# Fitting a nanobody to the cleft of a bacterial pyrophosphokinase

The surface we are covering is a cleft, with beta strands for a floor and helices and loops around its edge, where charged side chains sit beside hydrophobic ones. It belongs to bacterial 2-amino-4-hydroxy-6-hydroxymethyldihydropteridine pyrophosphokinase, an enzyme of folate synthesis. Our binder is a 118-residue nanobody with the binding loops CDR1, CDR2 and CDR3.

Here is the target: MNAFDSQNRVICYLGLGSNLGNRSRYLTKAIKILGNNSNIWIQKKSSVIETKPYGYTNQPDFLNCVIEISTTLPAEELLHFCLQTENSLGRKRKEKWGARTIDIDILFYGKEVINSQSLTIPHADLPNREFVLRSLREISPEFVHPVLNKNMKTLWEQLISKMKKEKA

And here is the starting design: EVQLVESGGGLVQPGRSLTLSCAASGFSISDYSVGWYRQAPGKQRELVAAIYKIETDYADSVKGRFTISRDNAKNSIYLQMNSLRPEDTALYYCAAPPSPAMGGPSYWGQGTQVTVSS

Predicted structure:
Amino acid sequence: MNAFDSQNRVICYLGLGSNLGNRSRYLTKAIKILGNNSNIWIQKKSSVIETKPYGYTNQPDFLNCVIEISTTLPAEELLHFCLQTENSLGRKRKEKWGARTIDIDILFYGKEVINSQSLTIPHADLPNREFVLRSLREISPEFVHPVLNKNMKTLWEQLISKMKKEKA
Amino acid sequence: EVQLVESGGGLVQPGRSLTLSCAASGFSISDYSVGWYRQAPGKQRELVAAIYKIETDYADSVKGRFTISRDNAKNSIYLQMNSLRPEDTALYYCAAPPSPAMGGPSYWGQGTQVTVSS
């Protein structure tokens, strides 16, 4: 094994969101903690988007972004580190459901499809989330969804077209 | 069509057990933080139990008595309620608020009534 084990690196996409406290600062801190792990390399970061919750009117607005990382961590270990990162940023037992200082989801783990009790990747509902697709289109428009076999640009365009037809 | 349908409520005596079930359709619960809320007459809706990724959280009033679980393959969420008390009487809702990272709509069930009385 060479001193540089790049053959075991997996490109992953993480969704980050915050709707409690200093949202921008929580996003920045989460990315810093993730990048300080010696097995995680931050590759790309989308613009930060402010979004409104829908279907639940009392939640504060979200700040969201998507990052591309590479990692040598297996998917389950990456999940545990994401949870540790959330906990270190003040996931207190006082927090209400739905509002969080930070939330970190694994959107893709390479081209793997994972369906376990602890981990479902890719998220089944990702093709319906405009701001998630917008962020993925921004940083990696040619990345192909491993189940749908469409890239992020195409998925985003299809969702936007669907939304326009529903309004007309 | 998105639905959350609760079942398993009923009238029980103090000290007995019930299991609530919540079946989801039209979306995957694996994408969401999911849980149970309850609302007693004249009171605010309160969180009872939540399961978020691999972690669980419980209201202090039910800790040690209630257990939340989920089965992603069946797209279902459960609440095992042991050692029931009259104070547990409420309408119990299953809910799937979106995580901040994924956004999206909050889904709520219609509720199932649990009544604990002699």
């Amino acid at each position: 094994m060479n001193a540089f084990d790049s053959q075991n690196r997996v490109i992953c996409y993480l969704g980050l969101g915050s709707n409690l406290g200093n949202r921008s600062r929580y996003l920045t801190k989460a990315i810093k903690i993730l990048g300080n792990n010696s097995n995680i390399w931050i590759q790309k970061k989308s613009s930060v988007i402010e979004t409104k919750p829908y279907g639940y009117t009392n939640q504060p607005d979200f700040l969201n972004c998507v990052i591309e990382i590479s990692t040598t961590l297996p998917a389950e270990e990456l999940l545990h580190f994401c949870l540790q990162t959330e906990n270190s940023l003040g996931r207190k037992r006082k927090e209400k459901w739905g509002a969080r200082t930070i939330d970190i989801d694994i959107l893709f783990y390479g081209k793997e499809v994972i369906n376990s009790q602890s981990l479902t990747i890719p998220h089944a509902d990702l093709p319906n989330r405009e701001f998630v697709l917008r962020s993925l289109r921004e940083i990696s428009p040619e990345f192909v969804h491993p189940v749908l076999n469409k890239n992020m640009k195409t998925l985003w365009e299809q969702l936007i077209s669907k939304m326009k037809k529903e309004k007309a | 069509e998105v639905q959350l349908v609760e079942s398993g409520g009923g009238l029980v005596q103090p000290g007995r057990s019930l299991t609530l079930s919540c079946a989801a359709s039209g979306f995957s619960i694996s994408d969401y933080s999911v849980g149970w809320y309850r609302q007693a007459p004249g009171k605010q809706r309160e969180l009872v139990a939540a399961i978020y990724k691999i972690e669980t959280d419980y209201a202090d009033s039910v800790k040690g008595r209630f257990t939340i679980s989920r089965d992603n393959a069946k797209n279902s969420i459960y609440l095992q309620m042991n050692s029931l008390r009259p104070e547990d009487t409420a309408l119990y809702y299953c809910a799937a608020p979106p995580s901040p990272a994924m956004g999206g709509p909050s889904y709520w069930g219609q509720g199932t009534q649990v009544t604990v009385s002699s």

Numbering runs sequentially along each chain, with no antibody scheme. Every structure and outcome here is computed, not measured. Each trial makes substitutions in the working design, meaning the best so far, and is compared with it.

## The floor of the cleft and its edges

We begin in CDR3 with P100A, which is predicted to stabilize the complex. The proline rests against the target's G17, R100 and D103. Alanine trades the R100 contact for target F62, keeps a backbone hydrogen bond to target N64, and adds one to D103. Proline has no backbone NH to donate, so freeing that group may be what helps, although neighbouring contacts shift too. We carry P100A forward.

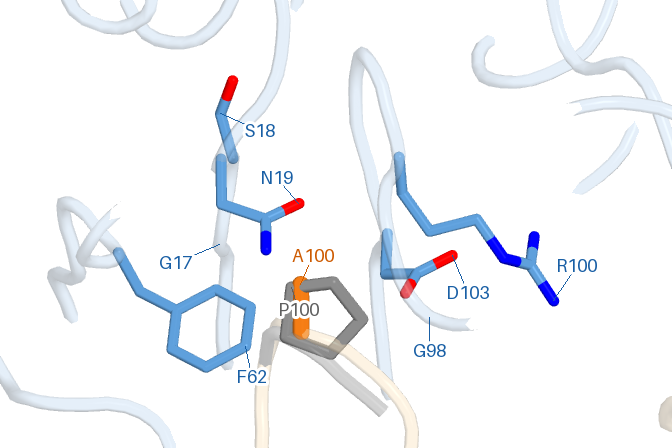
P100A, with the old side chain in gray, the new one in orange, and target residues including G17, F62 and D103 in blue. The close-ups each come from a single predicted structure, whose polar contacts are dashed; some don't hold up in repeat predictions, and the text doesn't count them.

Next, K53T in CDR2 scores far below the working design. The lysine stretches along target L79 and L83, forms salt bridges with E86 and D105, and hydrogen-bonds to the backbone of I104. With threonine, the binder cannot be placed reliably. A short, neutral side chain presumably cannot cross that hydrophobic stretch and answer the acids beyond it.

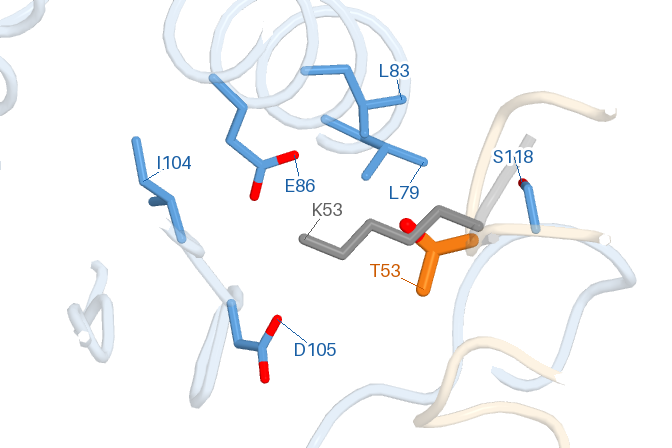
K53T laid onto the earlier design's pose, beside target L79, L83, E86 and D105.

In CDR1, D31S+Y32R outperforms the working design in silico. The aspartate hydrogen-bonds to target H123 and the backbone of A124 and D125, while serine only grazes that loop. At binder position 32, tyrosine's hydrogen bond to target R129 gives way to a salt bridge with D125, though arginine also sits near R129's positive charge. The more positive loop may suit D125, but we cannot divide the credit. Both substitutions stay.

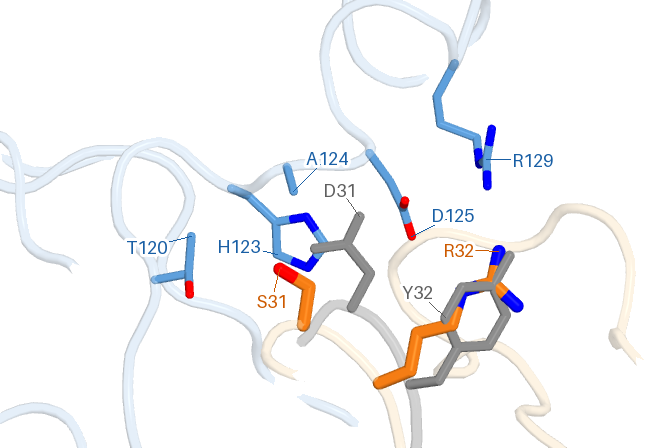
D31S+Y32R beside target T120, H123, A124, D125 and R129.

Back in CDR3, A101S is predicted to weaken binding. Alanine nestles against target G15, L16, D103 and D105. Serine gains a hydrogen bond to D105 but loses G15 and the backbone bond to target N64, and binder R32 loses its salt bridge. A hydroxyl may cost more to bury here than its new bond repays.

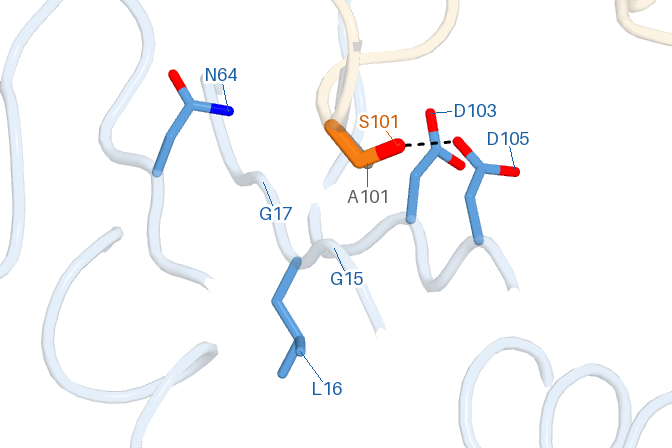
A101S among target G15, L16, N64, D103 and D105.

Nearby, S99R is predicted to destabilize the complex greatly. Serine touches target D103 and hydrogen-bonds to D105. Arginine makes salt bridges with target E86, D103 and D105, but approaches the target's positive R100, while binder R32 loses its salt bridge and binder Y52 its bond to D103. Binder K53 already serves this acidic patch, so another long cation may simply crowd it.

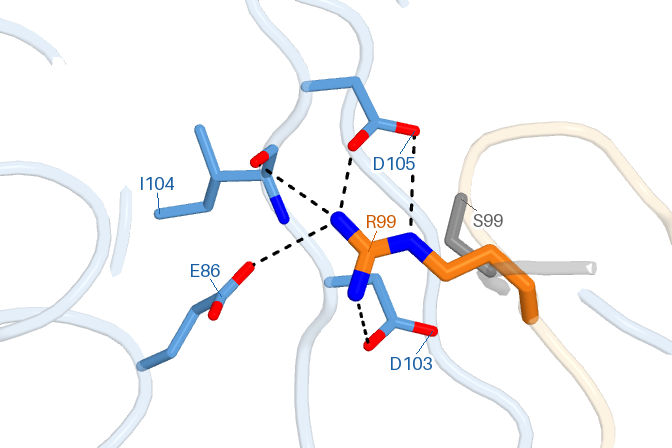
S99R with target E86, D103, I104 and D105.

The pair A101S+M102L underperforms by a wide margin in silico. Serine makes the same trade as before, and binder R32 again loses its salt bridge. Methionine spreads across target L107, H123, D125, L126 and V132, of which leucine keeps only H123 and V132. Since A101S alone costs less, the shorter, branched leucine probably adds to the damage, at least in this pairing.

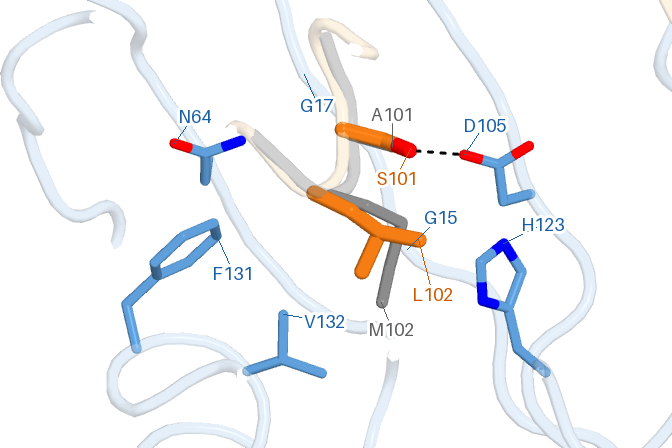
A101S+M102L near target G15, N64, D105, H123 and V132.

## CDR2 and its neighbouring loops

D57M, in CDR2, scores far below the working design. The aspartate has no lasting contact with the target, yet the methionine variant yields no dependable binding arrangement. The contacts do not explain this one; an effect on the binder's own loop is only a guess.

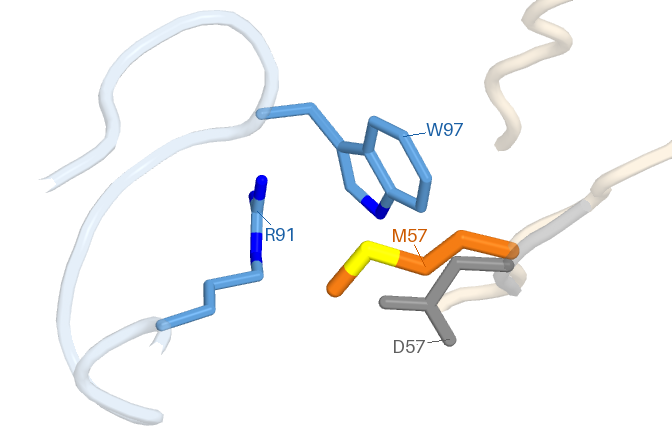
D57M laid onto the earlier design's pose, with target R91 and W97.

Now take I51N+G103L, which is predicted to weaken binding sharply. Binder I51, in CDR2, makes no consistent target contact, and binder G103, in CDR3, just brushes target R129 and F131. The variant's placement is too uncertain to give new contacts. Asparagine might disturb the nanobody's own packing, or leucine might hinder a turn that needs glycine, and this trial cannot separate the two.

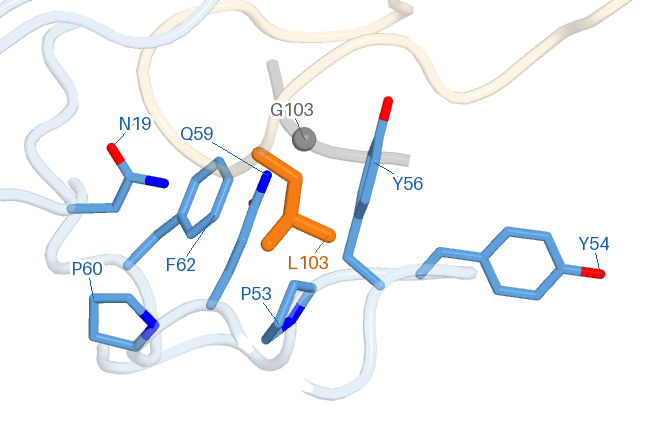
G103L laid onto the earlier design's pose, near target Y54, Y56, Q59 and F62.

With E55Q+D57Q, the design underperforms badly in silico. Binder E55 hydrogen-bonds to target N87, while binder D57 has no regular partner on the target. Once both acids become amides, no trustworthy pose emerges. Charge on this part of CDR2 may matter, but neither substitution is tested alone.

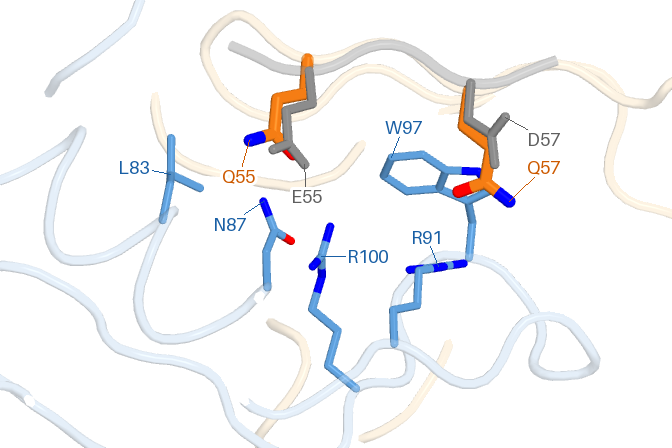
E55Q+D57Q laid onto the earlier design's pose, with target L83, N87, R91 and W97.

Returning to CDR3, A101L is predicted to be strongly destabilizing for the complex. Leucine keeps target D105 but leaves alanine's place by G15, L16 and N64, and meets H123, R129 and V132 instead. Binder R32 and Y52 lose their links to target D125 and D103, respectively. It looks as though the larger side chain does not fit and the binder shifts to make room.

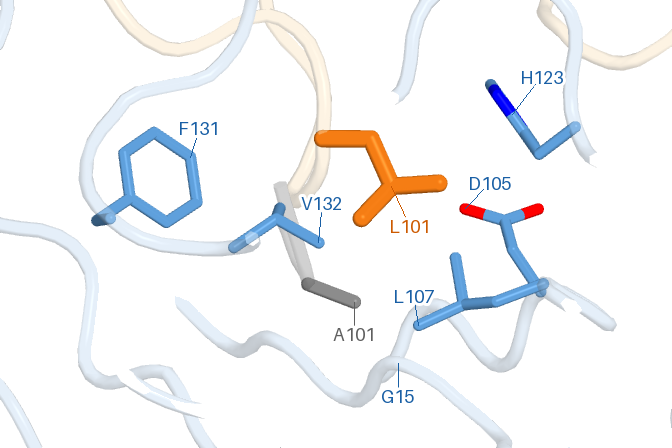
A101L, with the old binder laid onto the new pose, among target G15, D105, H123 and V132.

I54V, in CDR2, scores far below the working design. Isoleucine lies against target H80 and L83 on a helix and S118 on a loop. Valine is just one carbon smaller, yet the modelled binder finds no convincing position. That extra reach may be needed to span helix and loop, though we have no reliable new contacts to confirm it.

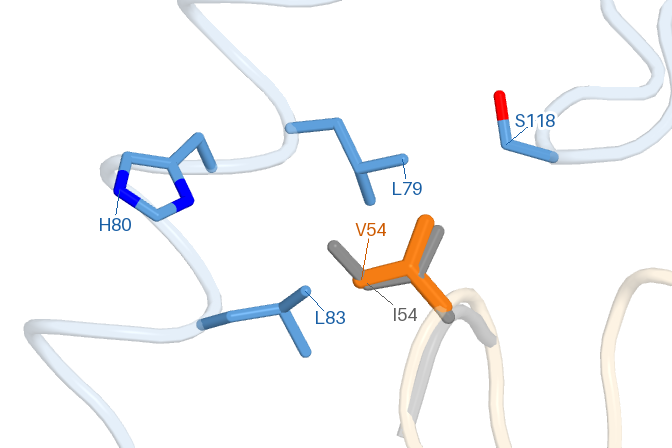
I54V beside target L79, H80, L83 and S118.

## The flanks and tip of CDR3, and the CDR1 rim

Toward the end of CDR3, S106H is predicted to weaken binding greatly. Serine makes only glancing contact with target Y54, and with histidine the arrangement of the complex becomes uncertain. The ring could be too bulky here, but so light a contact does not account for so large a loss.

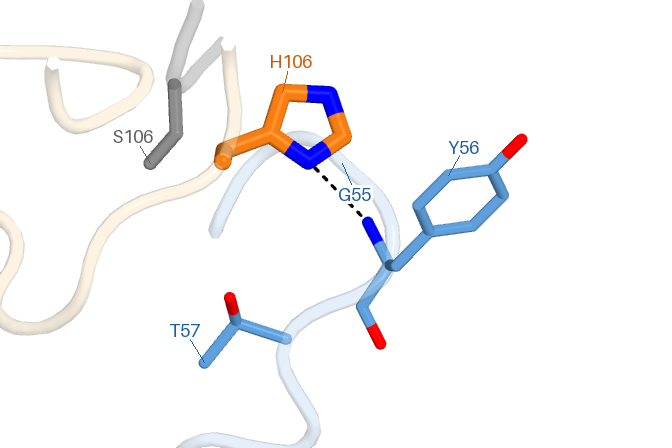
S106H near target G55, Y56 and T57.

S31Y+Y52Q, spanning CDR1 and CDR2, underperforms heavily in silico. Binder Y52 leans on target L83 and E86 and hydrogen-bonds to E86 and D103, whereas glutamine merely skims target R100. At binder position 31, tyrosine meets target L79 in place of serine's light contacts around H123. Binder R32, I54 and N72 also lose contacts. Losing Y52's bonds is a plausible cause, but the new bulk at 31 may contribute.

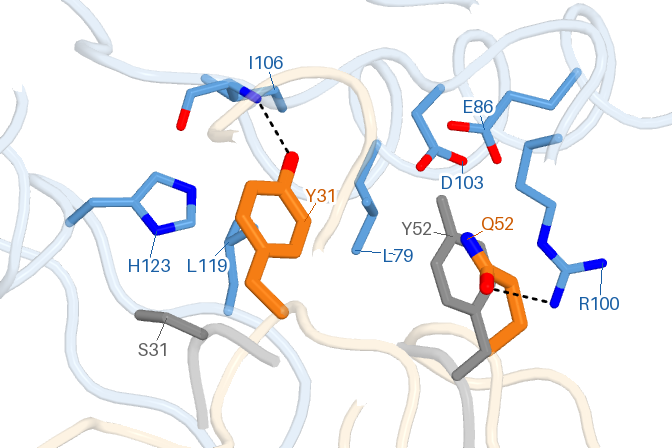
S31Y+Y52Q with target L79, E86, R100, D103 and H123.

At the base of CDR3, P97I is predicted to strengthen binding. Neither proline nor isoleucine holds a steady contact with the target at this stage. Elsewhere, binder S30 swaps a hydrogen bond to target T120 for packing, and binder N72 gains a backbone hydrogen bond to target Q117. These small changes hardly explain the gain, which may come from how the loop is supported. P97I joins the working design.

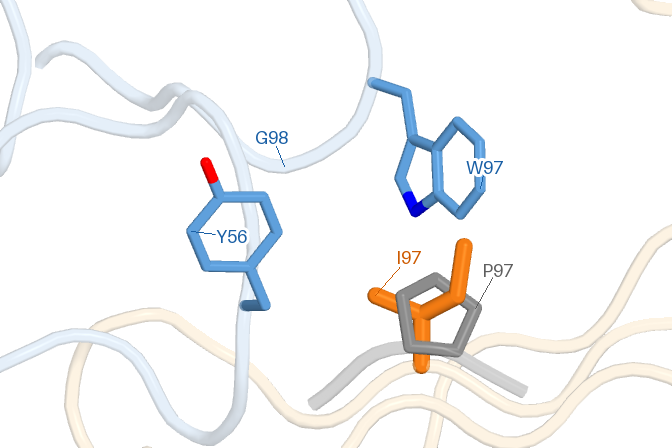
P97I with target Y56, W97 and G98.

S28V+M102D scores below this new working design. In CDR1, valine settles against target A124, which serine only just reaches. In CDR3, aspartate exchanges methionine's broad packing for a salt bridge with target R129, and lands near the like-charged D125. Binder S31 and G103 lose hydrogen bonds as well. The lost packing is a likely cause, although the paired substitution leaves that open.

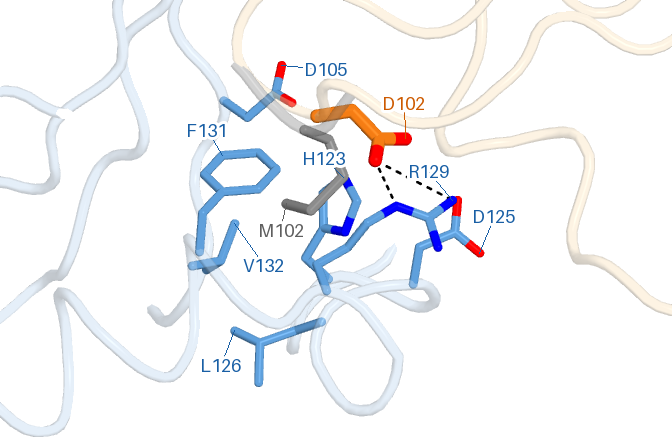
M102D among target H123, D125, L126, R129 and V132.

In CDR1, S31T scores about level with the working design. Threonine keeps the contact with target H123 and adds T120, but gives up serine's hydrogen bond to the backbone of A124. Binder S30 meanwhile regains its bond to T120. The exchange appears roughly even, and serine stays.

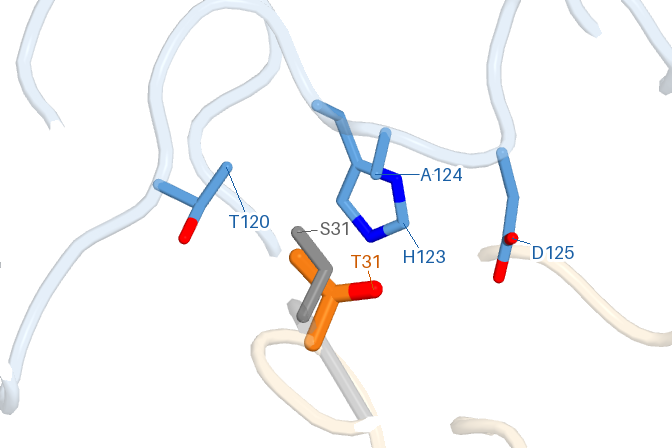
S31T beside target T120, H123, A124 and D125.

In CDR3, A101M is predicted to destabilize the complex severely. Methionine still touches target G15 and N64 and extends to F131 and V132, but it drops alanine's contacts with L16 and D105 and its backbone bond to N64. Binder S99 and A100 lose packing too. Binder Y37 and I97 pick up target W97, evidently without making up the difference. As with leucine, extra bulk seems to unseat the loop tip.

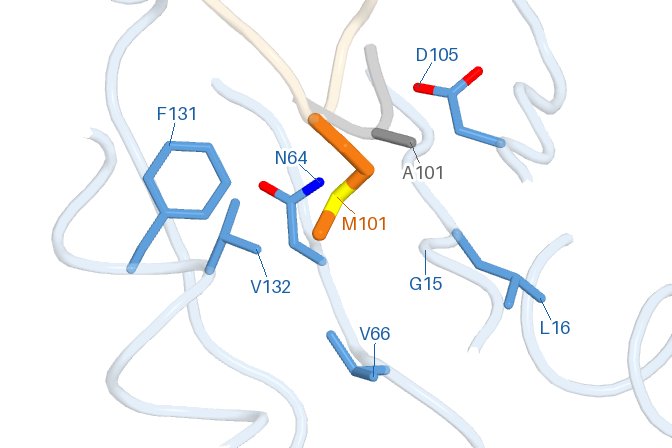
A101M among target G15, L16, N64, D105, F131 and V132.

## The interface as a whole

The best design overall carries D31S+Y32R+P97I+P100A. It scores far above the starting design, and its interface is predicted with confidence.

Here is its sequence: EVQLVESGGGLVQPGRSLTLSCAASGFSISSRSVGWYRQAPGKQRELVAAIYKIETDYADSVKGRFTISRDNAKNSIYLQMNSLRPEDTALYYCAAIPSAAMGGPSYWGQGTQVTVSS

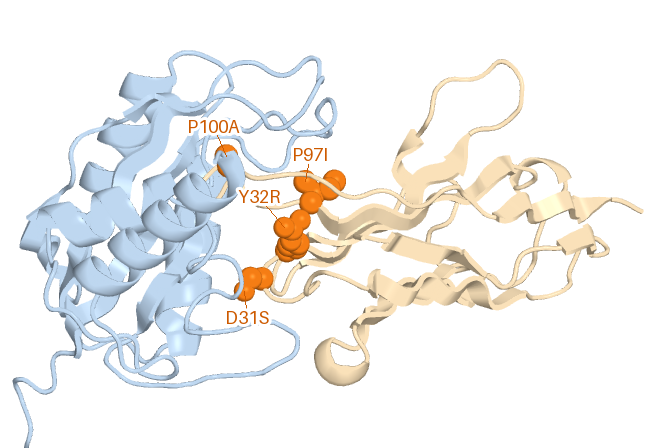
The whole final complex, with the target in pale blue, the binder in pale orange, and side chains that differ from the start as orange spheres.

So what does this target want? On the floor of the cleft, the predictions favor a compact CDR3 tip: serine at binder position 99 to bond with target D105, and alanines at 100 and 101, whose backbones reach target N64. Beside them they favor a long, flexible, hydrophobic M102, although its replacements are only tested in pairs.

In CDR2, they favor lysine at 53 to reach target E86 and D105, and isoleucine at 54 against the helix. Binder Y52 and E55 add polar contacts around these and appear worth keeping. In CDR1, the favored combination is serine or threonine at 31 with arginine at 32, facing target D125. Isoleucine is preferred to proline at binder position 97, apparently for indirect reasons.

The predictions argue against bulk or a hydroxyl at binder position 101, arginine at 99, and shorter side chains at 53 or 54. They also favor keeping binder D57 and S106, despite how little these touch the target. On this surface, an added salt bridge or hydrogen bond has to be weighed against the fit it disturbs.